The target is the bacterial HTH-type transcriptional regulator NsrR: MNLTRFTDYSLRVLLYVATQSDNRLANIQEIATVYGISNHHLVKIVHKLGNLGLLETVRGRHGGIRLAIRPEDINVGWVVRQTEENWNIVECFDEENGFCILNPACRLKNILAKALQAYLAELDHYTLADLIINRETLQELLSSGIKES

The starting antibody Fv, numbered sequentially along each chain, is: VH: DVQLQESGPSLVKPSQTLSLTCSVTGDTIYRGLWSWIRKFPGNRLEYMGYVNSNGNTLYNPSLKSRISITRDTSKNQYYLDLNSVTTEDTATYYCANFFLSYWGQGTLVTVSA VL: DIVLTQSPATLSVTPGNSVSLSCRASQSVLGALHWYQQKSHESPRLLIKYTSISVSGIPSRFSGSGSGTDFTLSINSVETEDFGMYFCQQNQELLSTFGGGTKLEIK

Co-folded model of the target and the binder:
Amino acid sequence: MNLTRFTDYSLRVLLYVATQSDNRLANIQEIATVYGISNHHLVKIVHKLGNLGLLETVRGRHGGIRLAIRPEDINVGWVVRQTEENWNIVECFDEENGFCILNPACRLKNILAKALQAYLAELDHYTLADLIINRETLQELLSSGIKES
Amino acid sequence: DVQLQESGPSLVKPSQTLSLTCSVTGDTIYRGLWSWIRKFPGNRLEYMGYVNSNGNTLYNPSLKSRISITRDTSKNQYYLDLNSVTTEDTATYYCANFFLSYWGQGTLVTVSA
Amino acid sequence: DIVLTQSPATLSVTPGNSVSLSCRASQSVLGALHWYQQKSHESPRLLIKYTSISVSGIPSRFSGSGSGTDFTLSINSVETEDFGMYFCQQNQELLSTFGGGTKLEIK
Repeated sequence: MNLTRFTDYSLRVLLYVATQSDNRLANIQEIATVYGISNHHLVKIVHKLGNLGLLETVRGRHGGIRLAIRPEDINVGWVVRQTEENWNIVECFDEENGFCILNPACRLKNILAKALQAYLAELDHYTLADLIINRETLQELLSSGIKES
Repeated sequence: DVQLQESGPSLVKPSQTLSLTCSVTGDTIYRGLWSWIRKFPGNRLEYMGYVNSNGNTLYNPSLKSRISITRDTSKNQYYLDLNSVTTEDTATYYCANFFLSYWGQGTLVTVSA
Repeated sequence: DIVLTQSPATLSVTPGNSVSLSCRASQSVLGALHWYQQKSHESPRLLIKYTSISVSGIPSRFSGSGSGTDFTLSINSVETEDFGMYFCQQNQELLSTFGGGTKLEIK
């Protein structure tokens, strides 16, 4: 089971801005440089995270992004739920397009649904604050990425 | 730490606008998402909506033509306006953070002629 | 909208006994199901988040569990201070919904 690229990048953006000073505005180009991600993808991610209320976007010449919620209030499992479009890890989860003849009685579907819940339940124990406990180390690594030519 | 307190009138006449203020201490509303919830007689809770750090809002569709949630970061306050009220809007109104881990004490608003 | 159905509406219990309160969702909430207590003249207090995670400062006699669309709040050895209303809430969607509540009262 893989996180989508969208979810992966969303978590990386949140991690990046969480390691910055509380009032510093990060720009999209610096994040793109650090992670090697296209500006096109980052614009979509920042828009989604802004709509979720996780990022504050300040427009203009001196604008940028920062966290709109304290890191200790950002549940990792909740973010993953909001940034993943669907959870149809097998065809029979898709109630609209599923073609499994065994669907109502399928033990495999039930077992996989429990596995999905366990996956999210583990993430539900963590906040963005838990991911930045080593803030100084992360800041050093992220600063090195910015200076890379 | 974080404390929220509702203020406003306890009695509003039908067809008027219900206006409430939430005062926040121990945190800044400059950041975060800030919610209004109400509890009807009979203990039914309804999530009304929120305002975020960009001033954008999300409203319960059942209220969308009547509700406005705004903020004043200089006063560290956010506001509820509910237009064209009826007796069915009689409820205890709460302010709360987005994740509903901090609640105000609630204020009973009665809509009556 | 995700409808949360709580049962029973009222539960009478003698202090010292254990109880279970039910919340059923109309569709999967992927474990994003939370429990609140509201005593008379107080605001709601978050007890359990994400099905089973206890909030700091909540007595250990409160626990949550659930699978699929069925969720349970358990109170082991009810104390007199536990009487009041209990609500479930989901935040799988940005516009949260609440259950109708269960009133826990002295038998």

All structures and effects here are computed by comparing predicted complexes, and none is measured.

## Variant 1: light 32

Light A32→K is predicted to be very harmful. The alanine, in CDR-L1, rests against target R81, whereas the lysine variant cannot be placed on the target with confidence. A long, positive side chain probably fits poorly beside an arginine. The starting design remains the parent.

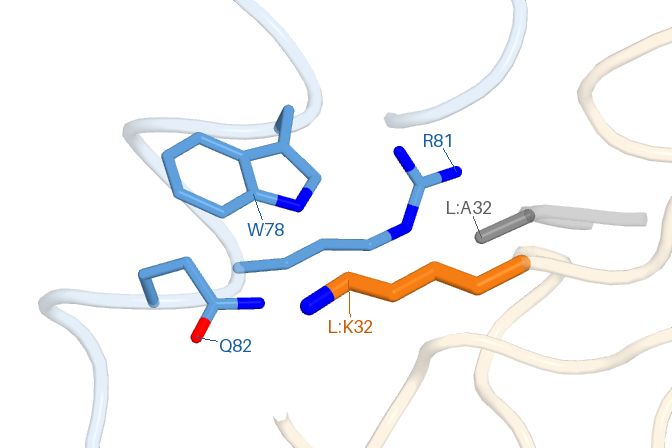
Light A32→K near target W78, R81 and Q82, with the old side chain gray, the new one orange and target residues blue. These views use one predicted model apiece and draw its polar contacts as dashes; the text goes by what most predictions agree on, which may be fewer bonds.

## Variant 2: light 31 and 50

With light G31→I + light Y50→R, predicted affinity decreases sharply. In the parent, light G31 only grazes target R81 and Q117, while light Y50 in CDR-L2 lies against target N75, W78 and D124. The variant has no reliable pose. Added bulk at 31 or loss of the ring at 50 could be responsible, and both swaps are dropped.

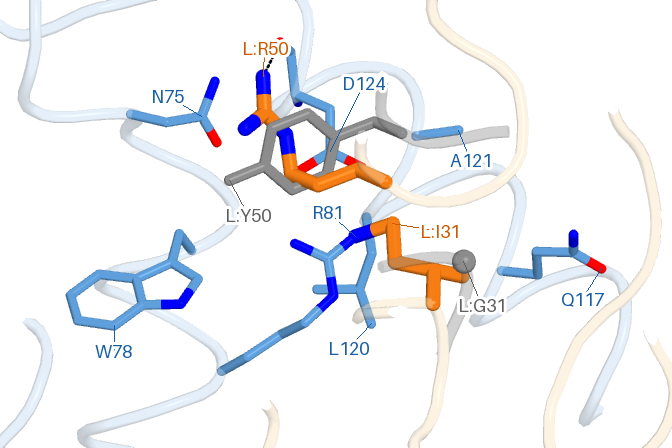
Light G31→I + light Y50→R, with target N75, W78, R81, Q117 and D124.

## Variant 3: heavy 102 and light 50

Heavy Y102→R + light Y50→M is computed to be strongly unfavorable. Heavy Y102, in CDR-H3, hydrogen-bonds to target R70, so an arginine there could bring like charges together. Methionine at light 50 is hydrophobic but lacks tyrosine's flat face. The model finds no convincing pose to tell these explanations apart, and the parent stays.

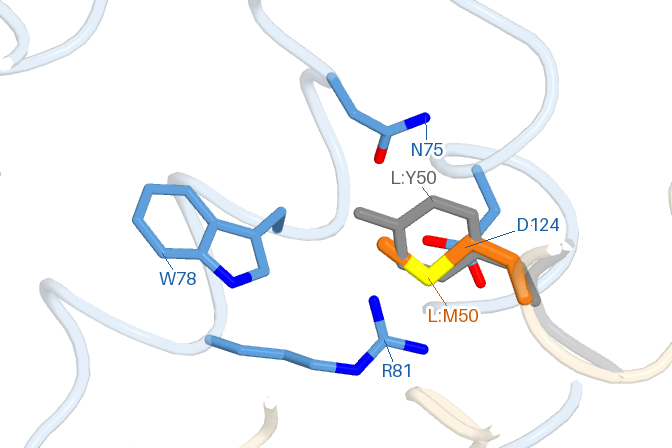
Light Y50→M beside target N75, W78, R81 and D124.

## Variant 4: heavy 52 and light 92

Heavy N52→T + light Q92→L is predicted to be helpful. Light 92, in CDR-L3, keeps its backbone hydrogen bond to target Q82, and the leucine adds packing against target R81. An arginine's hydrocarbon stem can be a good partner for a nonpolar group. In CDR-H2, heavy N52 brushes target G50 and G53, and threonine brushes only G53. The leucine makes the more visible change, but neither swap is tested alone. Both enter the new parent.

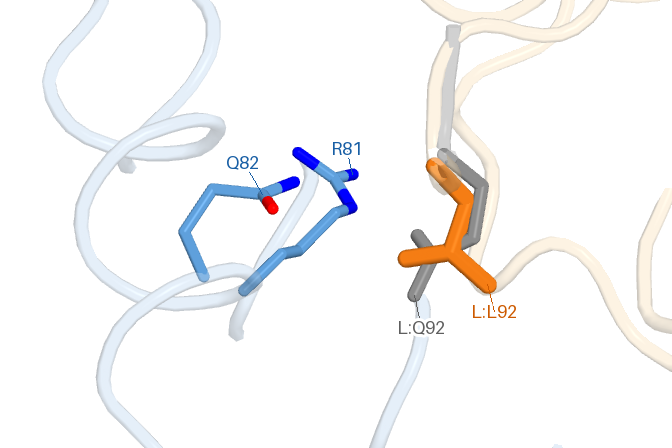
Light Q92→L next to target R81 and Q82.

## Variant 5: heavy 98

Predicted affinity increases with heavy F98→L. The CDR-H3 phenylalanine packs against target W78, while leucine reaches both W78 and I69. Heavy Y30 also gains contact with target A68, I69 and R70, although heavy L33 loses I69. The smaller, branched side chain may let the heavy loops settle better on this patch. This variant becomes the parent.

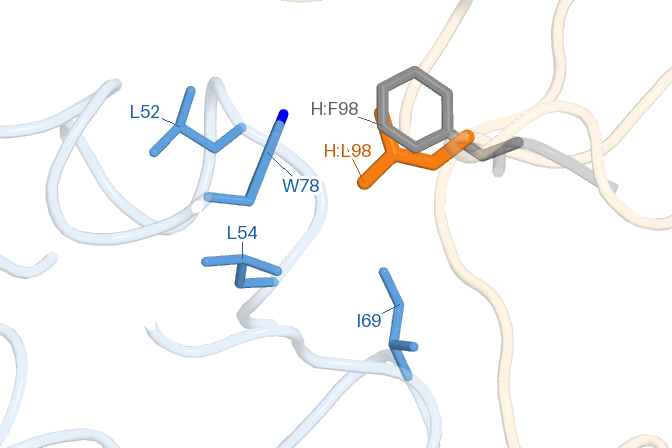
Heavy F98→L among target L52, L54, I69 and W78.

## Variant 6: light 31 and 50

Light G31→P + light Y50→K is far less likely to bind, by the model. No trustworthy pose emerges. Lysine removes the ring that lies against target N75, W78 and D124, and proline restricts a backbone that glycine leaves flexible. Either could matter, and neither is kept.

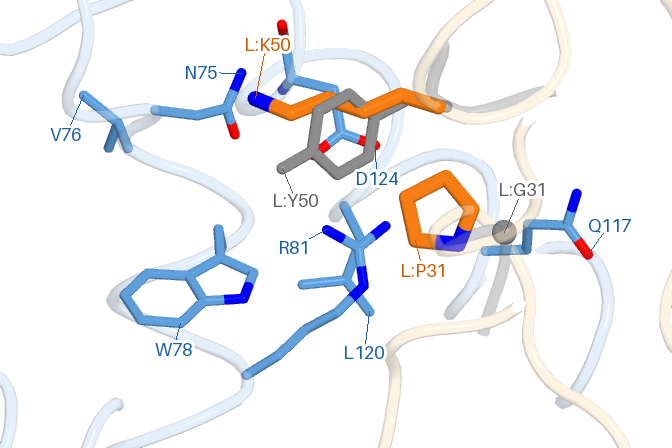
Light G31→P + light Y50→K, laid onto the parent's pose, with target N75, W78, R81, Q117 and D124.

## Variant 7: heavy 32

Heavy G32→E is predicted to be harmless, with no clear gain. This CDR-H1 position keeps its backbone-to-backbone hydrogen bond with target A68. The glutamate forms a salt bridge with target R70 but also approaches the negative D73, so attraction and repulsion may cancel. Heavy Y102 gains packing on target R70, while heavy L33 leaves target G53. The parent keeps its glycine.

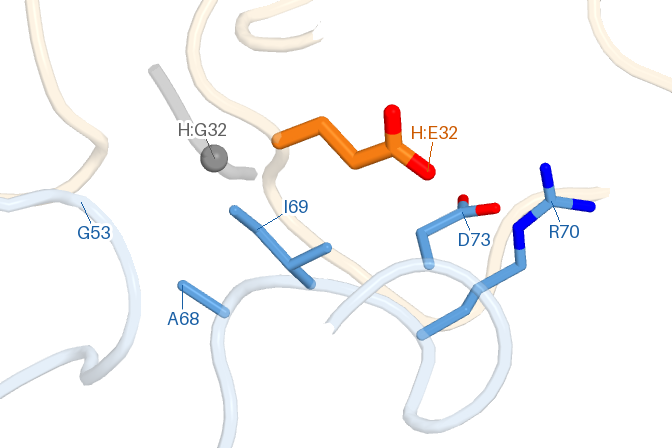
Heavy G32→E with target A68, R70 and D73.

## Variant 8: light 50 and 94

Light Y50→P + light L94→R is computed to be unfavorable. Proline retains only target D124, giving up N75 and W78. In CDR-L3, the arginine still meets target L52 but lacks the leucine's contact with W78. Both positions thus withdraw from the same tryptophan, a plausible cause of the decline. The pair is discarded.

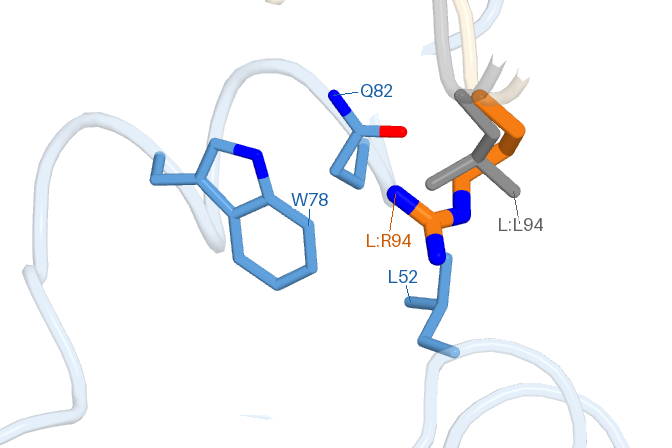
Light L94→R near target L52, W78 and Q82.

## Variant 9: heavy 29 and 98

Heavy I29→K + heavy L98→R is more likely to bind, by the model. Heavy I29 in CDR-H1 has no lasting contact, whereas lysine packs against target D22 and forms a salt bridge. Arginine at heavy 98 preserves the packing on target I69 and W78 and adds a hydrogen bond to the backbone of target L52. Its stem apparently does the leucine's job while its tip finds a polar partner.

Light L94 loses target W78, and heavy R31 loses a backbone bond to target A68. The net gain cannot be assigned to either swap, and both pass into the new parent.

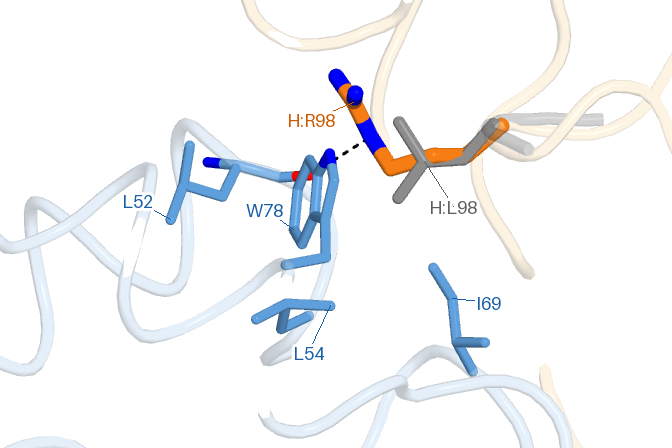
Heavy L98→R among target L52, L54, I69 and W78.

## Variant 10: heavy 98 and 102

Predicted affinity is about unchanged by heavy R98→K + heavy Y102→N. Lysine still packs on target I69 and W78 but drops the hydrogen bond to L52, and asparagine gives up the bond to target R70. Neither bond seems essential, although light L94 regaining target W78 may compensate. The parent is retained.

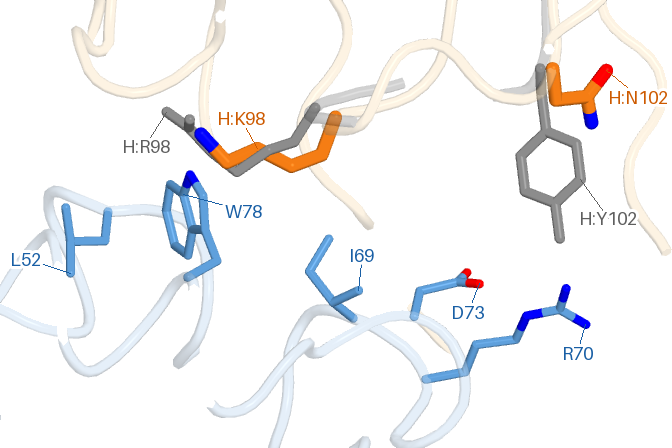
Heavy R98→K + heavy Y102→N, with target L52, I69, R70 and W78.

## Variant 11: heavy 31

Heavy R31→L is computed to be neutral. The CDR-H1 arginine forms a salt bridge with target E56 but sits close to the positive target R66. Leucine, which merely skims target A68, sheds both the attraction and the repulsion, perhaps explaining the even result. The arginine stays.

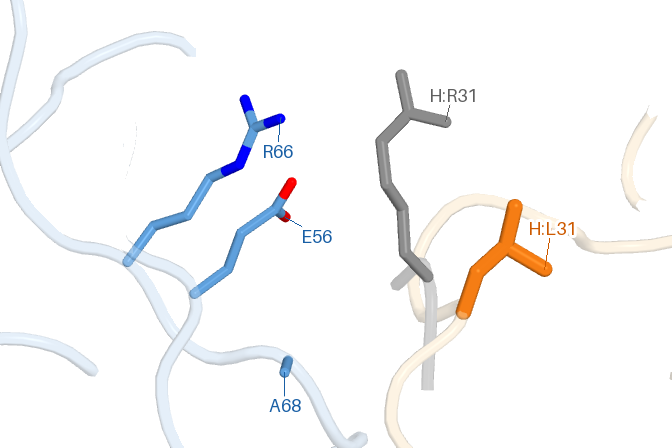
Heavy R31→L near target E56, R66 and A68.

## Variant 12: heavy 56

Heavy N56→A makes little predicted difference. The CDR-H2 asparagine hydrogen-bonds to target N51, which alanine hardly reaches. That bond may be worth little because water can satisfy the same groups. The swap is not adopted.

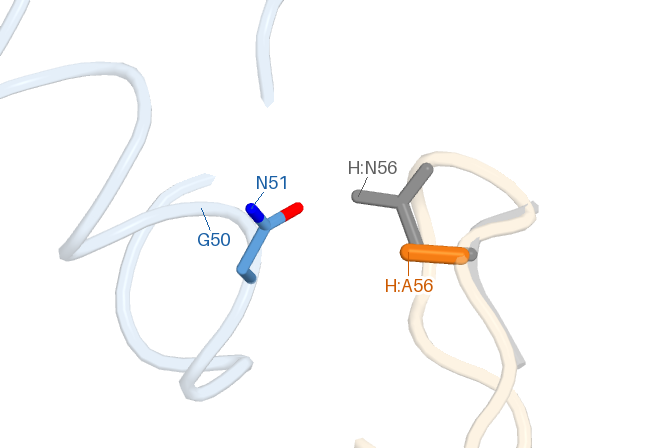
Heavy N56→A beside target G50 and N51.

## Variant 13: light 31 and 94

For light G31→P + light L94→F, predicted affinity decreases steeply. Where glycine only grazes target R81, proline lies against N75, W78, R81 and D124. Phenylalanine loses the leucine's contact with target L52 and finds no stable replacement.

The binder appears to shift as a whole. Light K49 now meets target R70, E72 and D73, while heavy T52, N54 and F99 lose contacts with target G53, L55 and W78, respectively. The proline's new contacts may therefore reflect displacement more than good fit. The parent stands.

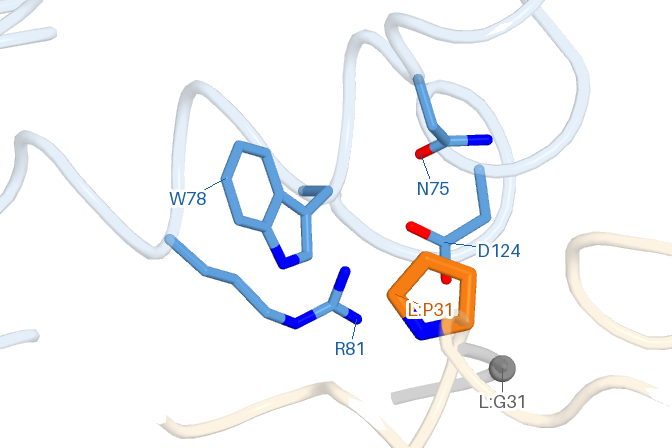
Light G31→P with target N75, W78, R81 and D124, the parent laid onto the new pose.

## Variant 14: light 32

Light A32→W is predicted to be harmful. Tryptophan extends the alanine's contact with target R81 to N75, W78 and D124, the patch light Y50 occupies, while heavy F99 loses target I69. More contact is not necessarily better. Together with the lysine result, this suggests that light 32 has little room to spare, and alanine is kept.

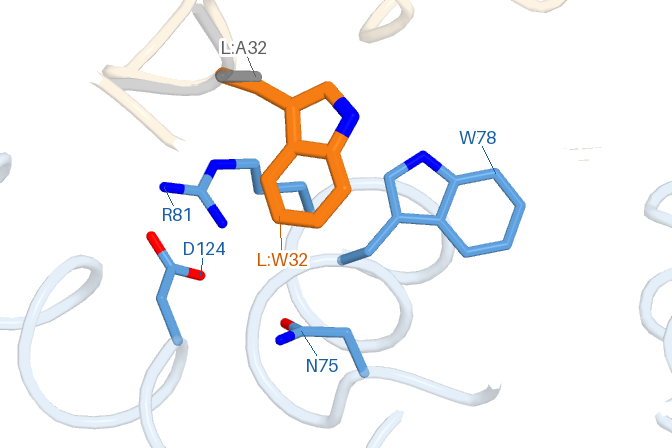
Light A32→W against target N75, W78, R81 and D124.

## Variant 15: heavy 56

Heavy N56→R leaves predicted affinity about level. Arginine keeps a hydrogen bond to target N51, adds bonds to H47 and packs on G50 and N51, while heavy N54 loses its bond to the target L55 backbone. Since alanine is also neutral, heavy 56 seems to contribute little. The parent is unchanged.

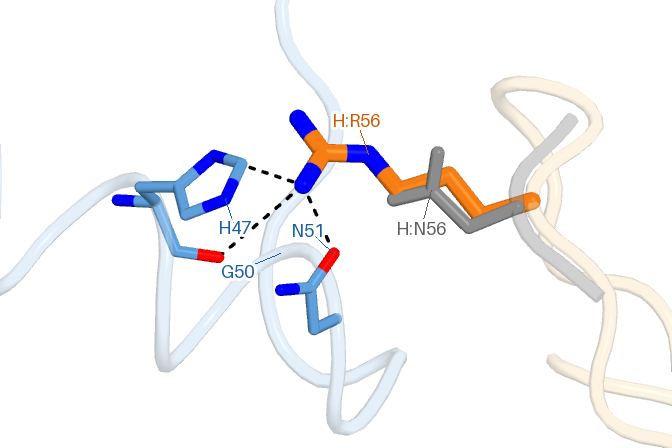
Heavy N56→R with target H47, G50 and N51.

## What the predictions favor

Variant 9 is the best design overall, carrying heavy I29→K + heavy N52→T + heavy F98→R + light Q92→L. Its modelled interface is confident, and its predicted affinity is far above that of the start.

Its sequence is: VH: DVQLQESGPSLVKPSQTLSLTCSVTGDTKYRGLWSWIRKFPGNRLEYMGYVTSNGNTLYNPSLKSRISITRDTSKNQYYLDLNSVTTEDTATYYCANRFLSYWGQGTLVTVSA VL: DIVLTQSPATLSVTPGNSVSLSCRASQSVLGALHWYQQKSHESPRLLIKYTSISVSGIPSRFSGSGSGTDFTLSINSVETEDFGMYFCQQNLELLSTFGGGTKLEIK

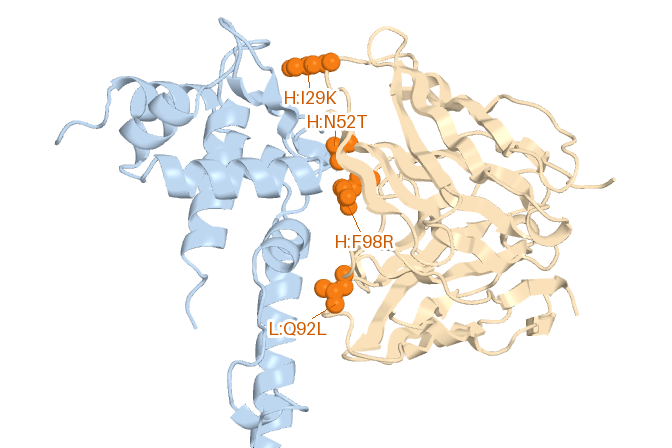
The final complex, with the target pale blue, the binder pale orange and the side chains that differ from the start as orange spheres.

The predictions favor covering target I69 and W78 with heavy F99 and a nonaromatic side chain at heavy 98, where leucine, arginine and lysine all offer hydrocarbon surface. They support leucine at light 92 against target R81 and lysine at heavy 29 facing target D22, though each arrives with a second swap. Heavy Y30 along target residues 67–71 and backbone hydrogen bonds from heavy G32 and light L30, N91 and L92 also carry the modelled interface.

On the light chain, the model prefers a small residue at 32, disfavoring both lysine and tryptophan. It is also safest to keep light G31, Y50 and L94, since every variant replacing them is computed to be unfavorable, although always as a pair of swaps.

Heavy 31, 32 and 56 tolerate the changes tried without predicted benefit. Avoid counting on a salt bridge where a like charge lies beside the partner, as at target E56/R66 and R70/D73, and avoid adding bulk next to target R81 at light 31 or 32.